The starting design is a 73-residue helical minibinder that lays its first two helices against the MT0933-like antitoxin protein of Actinomycetes.

Target sequence: MQIDKQQILDLLRSTGDTGKADQAQQELPDQVDTERDSGLLSKLGIDVNDLLSKLPGGLGEKLGGLGDKLGGFGR

Starting design: SLQKPLNFTILQIFFLMLRSKIRRMGASEKHVNILNELKDIIREFRGYFEPSHVREIIGEIDEFIRELKAEMQ

Structure prediction before any mutation:
């Protein structure tokens, strides 16, 4: 799966983490590949559980529950 | 004004990390069941996304399910 780098940058800046956004600006390719670049996203400290907490209507809780079935994502 | 695109970006990152973890663990029926559950959750909450985004991510999840089923045979 490919994600536009700008979408990741917008997300990081919206959370107030401008240092990580600046680092991502320099290090991420224009199209972020989920398999190739997964280590880089982890290095940048992108915490999926924190991102899930920003989703409305209980969606984040349901998605977090799926992640928990696999032992979570923060390891 | 930006809430639906941000919702979708978060969903994409979530699916990315879920898919990566499943690939490291190996294909199994449990993982196919988790992906089917993910599709059901996305459909339940479809009002928080653009319809074209829902169709896109469902299609990508279905492609991954096909990949896992092929590995299990």
């Amino acid at each position: 799966m490919q994600i536009d780098k700008q979408q990741i940058l917008d997300l990081l800046r919206s959370t107030g983490d401008t240092g990580k956004a600046d680092q991502a600006q320099q290090e991420l390719p224009d199209q972020v590949d989920t398999e190739r670049d997964s280590g880089l996203l982890s290095k940048l400290g992108i915490d999926v559980n924190d991102l899930l907490s920003k989703l409305p209507g209980g969606l984040g809780e349901k998605l977090g529950g799926l992640g928990d079935k696999l032992g979570g994502f923060g390891r | 004004s930006l809430q639906k695109p941000l919702n979708f970006t978060i969903l994409q990152i979530f699916f990315l990390m879920l898919r990566s973890k499943i690939r490291r663990m190996g294909a199994s029926e449990k993982h196919v069941n988790i992906l089917n559950e993910l599709k059901d959750i996305i459909r339940e909450f479809r009002g928080y996304f653009e319809p074209s985004h829902v169709r896109e991510i469902i299609g990508e999840i279905d492609e991954f399910i096909r990949e896992l089923k092929a590995e299990m045979q």

From binder helix 1, Ile10, Phe14, Met17 and Leu18 meet a nonpolar target surface that includes Leu11, Val48, Leu52, Leu70 and Phe73. Helix 2 covers target Leu59 and Leu66, while its Glu37 and Glu44 form salt bridges with target Lys69 and Lys62. All structures and outcomes here are computed, with none measured in an assay.

## Lys21Leu

Lys21Leu leaves the ranking essentially unchanged, so the starting design remains the parent sequence. Leucine cannot make the lysine's hydrogen bonds to the backbone of target Leu70 and Gly72, but its packing against Leu70 and Phe73 may compensate.

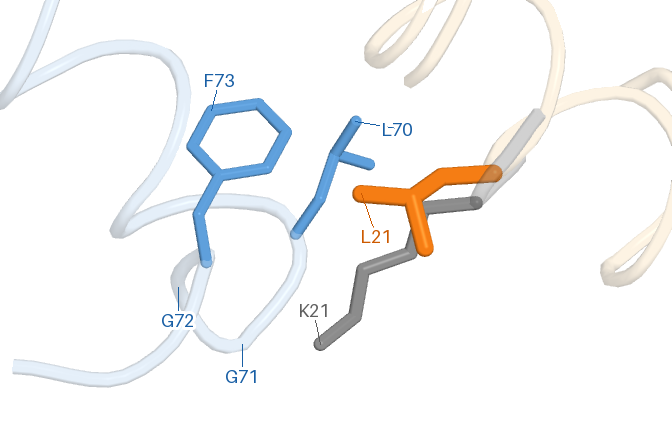
Lys21Leu beside target Leu70 to Phe73, with the old side chain gray, the new one orange and target residues blue. Here and below, any dashes link polar atoms that lie close in one sampled model; the description keeps to bonds found in a majority of the models.

## Leu6Gln/Leu18Met

The calculation favors Leu6Gln/Leu18Met, which becomes the parent sequence. In helix 1, Gln6 still touches target Leu11, while Met18 keeps target Leu70 and trades Phe73 for Leu66. Flexible methionine may fit these leucines better, although neither replacement is tested alone.

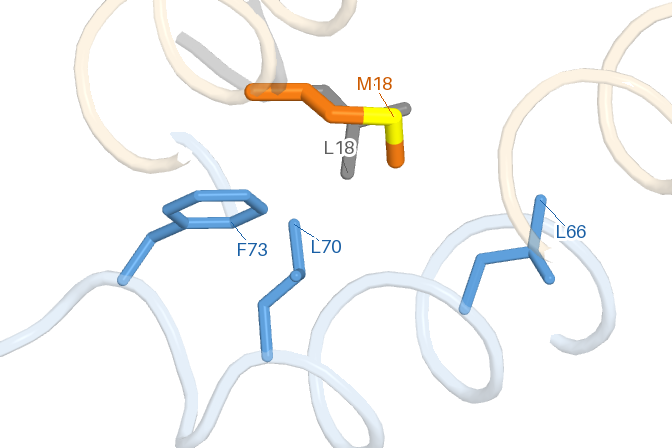
Leu18Met with target Leu66, Leu70 and Phe73.

## Leu16Arg/Ile22Val

Leu16Arg/Ile22Val is disfavored. Binder Leu16 lies against target Thr34, Ser38 and Leu41, whereas arginine reaches to Met1, Ile3 and the backbone of Gln2. Binder Val22 retains target Leu70. A charged side chain may be ill suited to the partly nonpolar site that leucine fills.

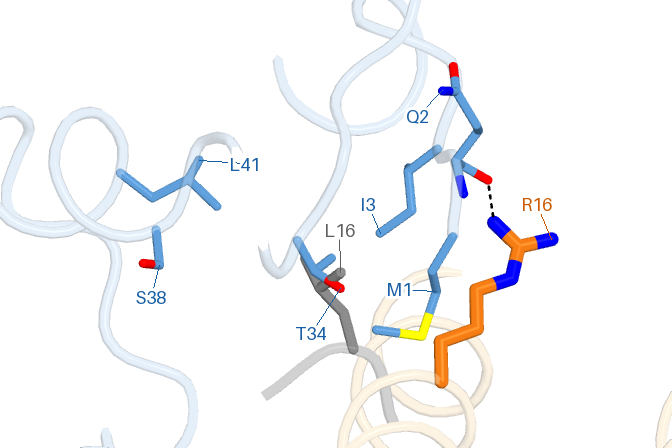
Leu16Arg with target Met1 to Ile3, Thr34, Ser38 and Leu41.

## Leu2Gln/Met18Ile

The mutant Leu2Gln/Met18Ile is disfavored by the calculation. Binder loop position 2 releases target Lys54, and Ile18 contacts target Phe73 in place of Leu66. Nearby binder Phe14 loses target Val48 and Gly67, suggesting that branching near the backbone disturbs the local fit.

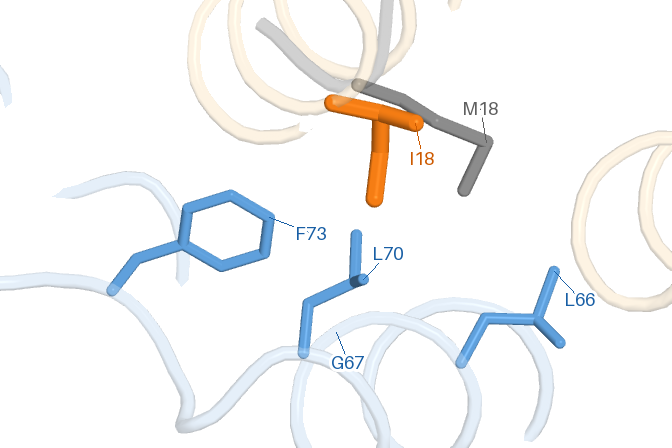
Met18Ile amid target Leu66, Gly67, Leu70 and Phe73.

## Thr9His/Tyr48Gln

The calculation disfavors Thr9His/Tyr48Gln. In helix 1, histidine keeps target Leu11 but gives up the threonine's hydrogen bond to target Gln7. In helix 2, glutamine still meets target Pro56, though without an aromatic face to set against the proline ring. Either loss could matter.

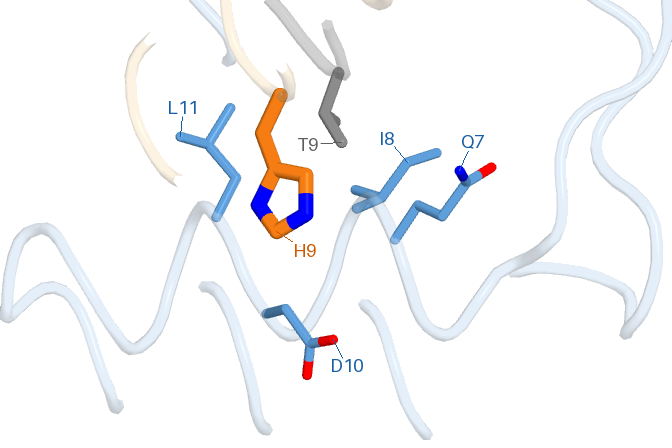
Thr9His near target Gln7, Ile8, Asp10 and Leu11.

## Leu2Arg/Ile22Thr

Leu2Arg/Ile22Thr is neutral, and the parent sequence stands. Arginine does not maintain the contact with target Lys54, and threonine only grazes target Leu70. Both original contacts seem dispensable, although new hydrogen bonds from binder Gln12 and Arg19 to the target backbone may offset their loss.

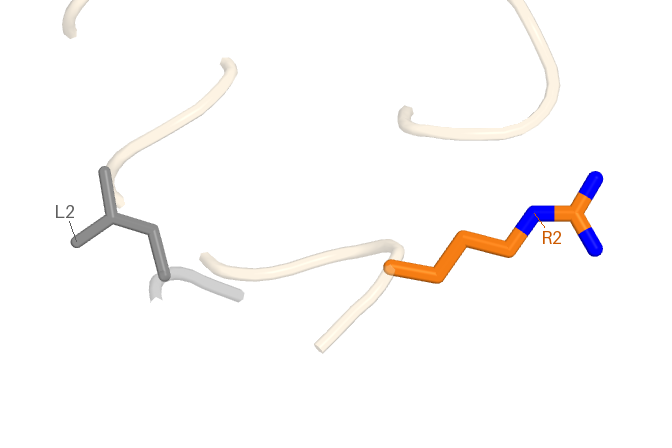
Leu2Arg, with the old binder superposed on the new pose and no target residue close enough to draw.

## Arg19Met

Arg19Met makes no appreciable difference and is not retained. This helix 1 position exchanges a hydrogen bond to target Thr34 for nonpolar contact with target Met1, apparently an even trade.

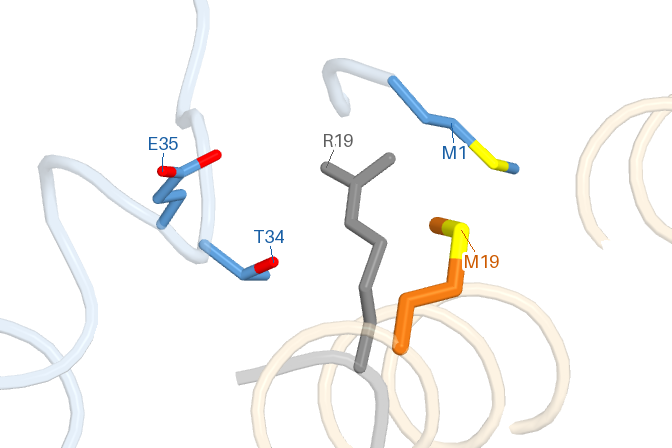
Arg19Met with target Met1, Thr34 and Glu35.

## Arg43Tyr/His53Gln

The calculation is indifferent to Arg43Tyr/His53Gln, so the parent sequence stays. These positions, in helices 2 and 3, lack a persistent target partner before or after replacement, which probably explains the result.

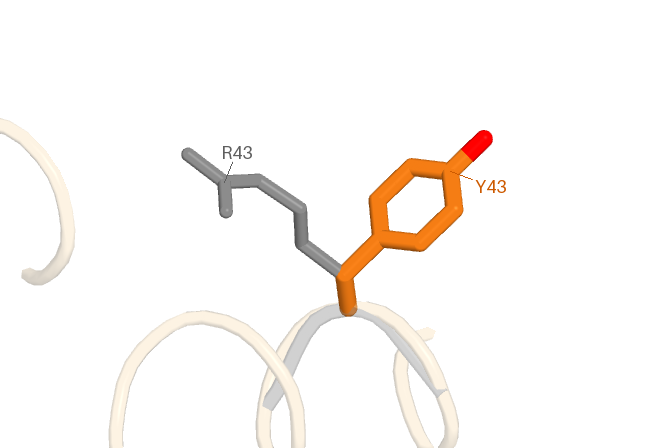
Arg43Tyr, with no target residue near enough to show.

## Leu11Ala

Leu11Ala ranks about level with the parent sequence and is set aside. The binder's leucine, in helix 1, merely brushes target Leu63, so shortening it out of reach presumably sacrifices little buried surface.

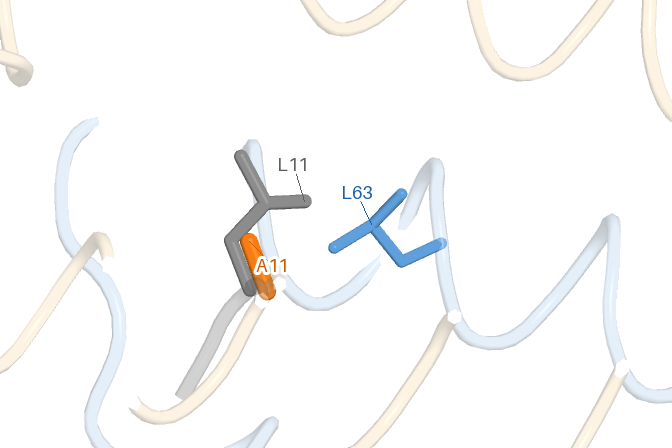
Binder Leu11Ala beside target Leu63.

## Leu38Ile

Leu38Ile is neither favored nor disfavored and is not adopted. Both isomers reach target Leu66 from helix 2. Binder Glu44 loses its salt bridge while binder Met25 and Ile41 gain nonpolar contacts, shifts that may cancel.

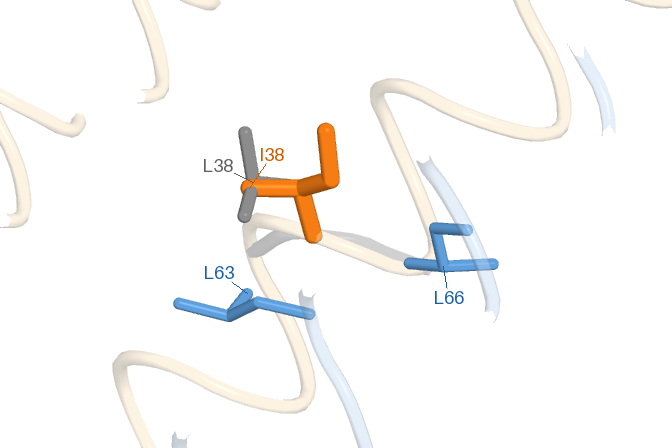
Leu38Ile with target Leu63 and Leu66.

## Phe14Trp/Met18Trp

Phe14Trp/Met18Trp is disfavored by the calculation. Binder Trp14 gains target Leu66 but loses Gly67 and Phe73, while binder Trp18 leaves target Leu66 to lie along Gly67, Leu70 and Gly71. Binder Met17 and Lys21 lose target Phe73 and Leu70, respectively, suggesting that the indole rings together crowd their neighbors.

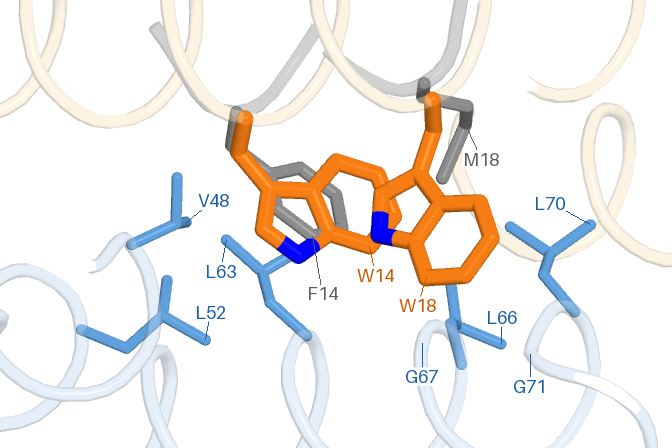
Phe14Trp/Met18Trp among target Val48, Leu52, Leu63, Leu66 and Leu70.

## Ile34Leu/Phe45Gln

With Ile34Leu/Phe45Gln the ranking holds steady, and the parent sequence is kept. In helix 2, Leu34 preserves contact with target Lys69 and Leu70. Binder Gln45 keeps target Leu59 but releases Gly58 and Lys62, so a phenyl ring appears unnecessary here.

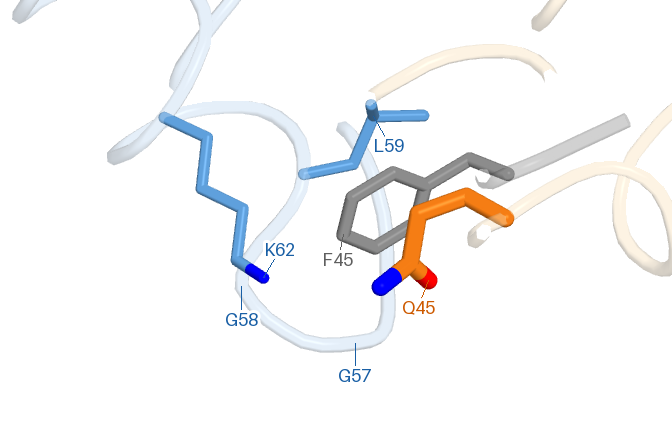
Phe45Gln near target Gly57, Gly58, Leu59 and Lys62.

## Leu16Met/Phe45His

Leu16Met/Phe45His is favored and carried forward. Binder Met16 keeps target Thr34 and Leu41 and exchanges Ser38 for Ile3, while binder His45 retains target Leu59 and Lys62. Unlike arginine, methionine extends the reach of position 16 without abandoning its site. That may help, but the gain belongs to the pair.

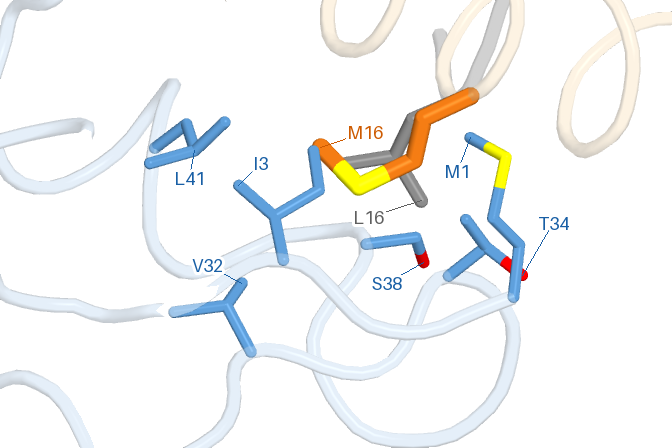
Leu16Met with target Ile3, Thr34, Ser38, Leu41 and their neighbors.

## Ile10Tyr

The calculation strongly disfavors Ile10Tyr. The helix 1 isoleucine nests among target Leu11, Leu51, Leu52 and Leu55, whereas tyrosine loses Leu52 and reaches Lys54. Its long, hydroxyl-tipped ring is probably a poor match for this aliphatic pocket.

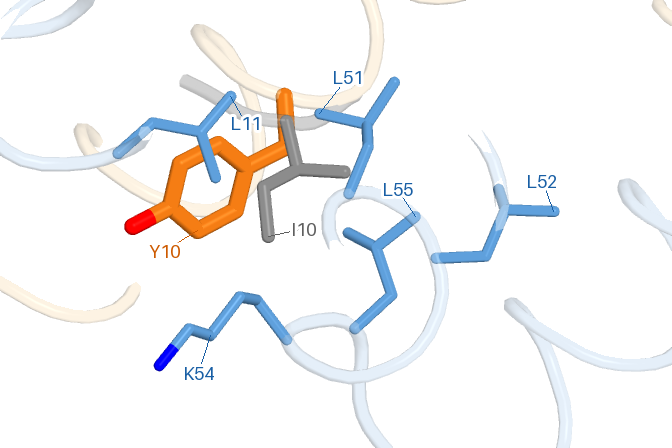
Ile10Tyr among target Leu11, Leu51, Leu52, Lys54 and Leu55.

## Gln12Phe

Gln12Phe is favored by the calculation and joins the parent sequence. Glutamine at this helix 1 position touches only target Ile3, while phenylalanine also covers Met1, Gln2, Val32 and Thr34. The broad ring plausibly buries nonpolar surface around the target's short strands, and here the gain follows from a single replacement.

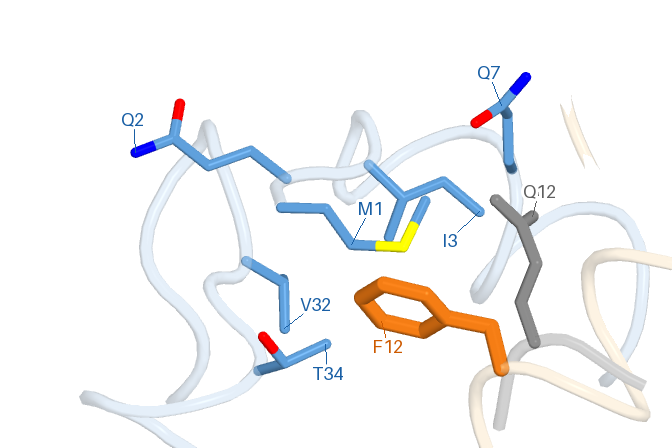
Gln12Phe with target Met1 to Ile3, Gln7, Val32 and Thr34.

## Ser20Ala

Ser20Ala has no clear effect and is not kept. Either small side chain rests against target Ser38 from helix 1, suggesting that the binder's hydroxyl contributes little.

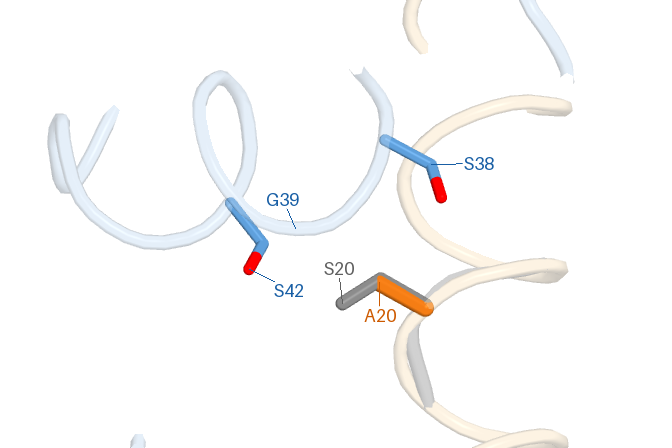
Ser20Ala beside target Ser38, Gly39 and Ser42.

## Ile22Tyr

The Ile22Tyr mutant is disfavored. Tyrosine touches target Leu70, as isoleucine does, and contacts elsewhere are both gained and lost. The contacts offer no clear explanation.

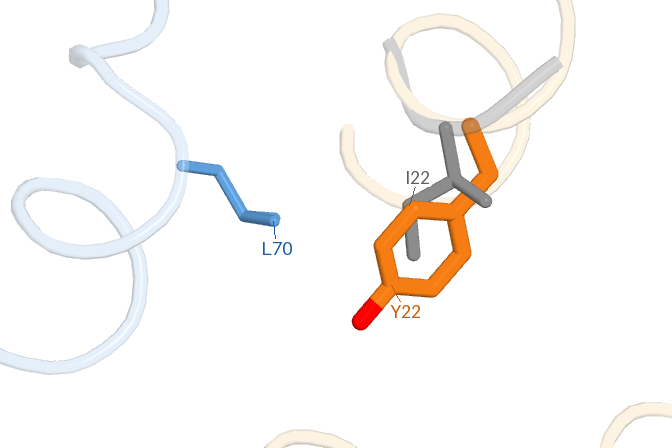
Ile22Tyr next to target Leu70.

## Ile10Val

Ile10Val ranks on a par with the parent sequence, which is retained. Valine touches the same target residues as isoleucine: Leu11, Leu51, Leu52 and Leu55. The pocket seems to accept a slightly smaller aliphatic group much more readily than tyrosine.

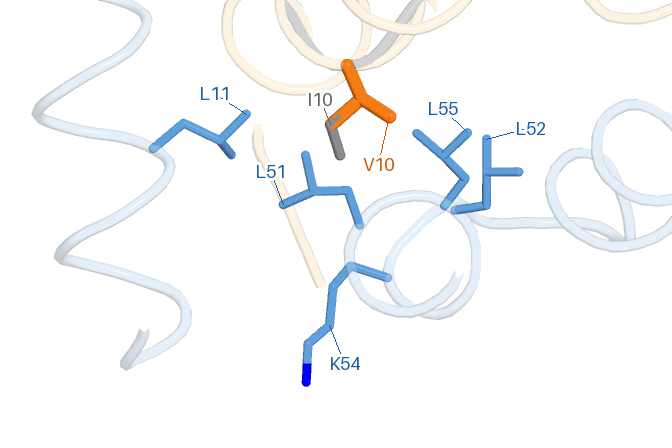
Ile10Val among target Leu11, Leu51, Leu52, Lys54 and Leu55.

## The resulting interface

The best design carries Leu6Gln/Gln12Phe/Leu16Met/Leu18Met/Phe45His. It ranks far above the start, and its interface is predicted with confidence.

Final design: SLQKPQNFTILFIFFMMMRSKIRRMGASEKHVNILNELKDIIREHRGYFEPSHVREIIGEIDEFIRELKAEMQ

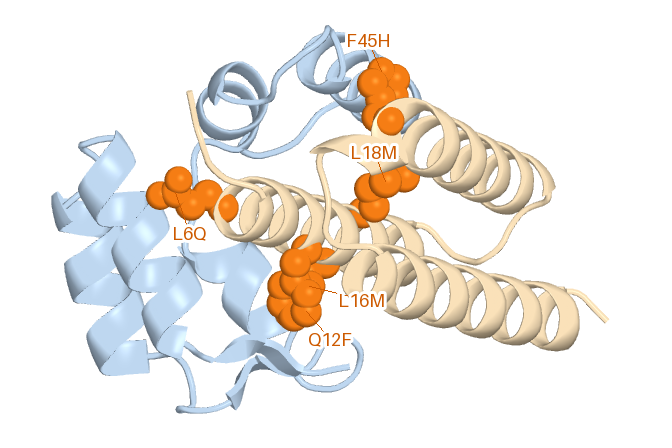
The final complex, with the target pale blue, the binder pale orange and side chains that differ from the start as orange spheres.

The predictions favor a broad nonpolar face on binder helix 1. Position 10 suits isoleucine or valine in the target's leucine pocket, and position 12 suits phenylalanine across the target's strands. Binder Phe14 and Met17 cover the surface around target Phe73. Flexible methionines fit at 16 and 18, although each is favored only as part of a pair. Helix 2 supplies aliphatic side chains at 34, 38 and 41 against target Leu66, accepts polar residues at 45, and pairs glutamates at 37 and 44 with target lysines, bridges whose value is not tested directly.

The calculations argue most clearly against tyrosine at 10 and, less strongly, at 22. Double mutants also counsel caution with arginine at 16, isoleucine at 18, paired tryptophans at 14 and 18, and replacing binder Thr9 and Tyr48 together. Added bulk appears to pay where it covers more target surface, and to cost where the fit is already close.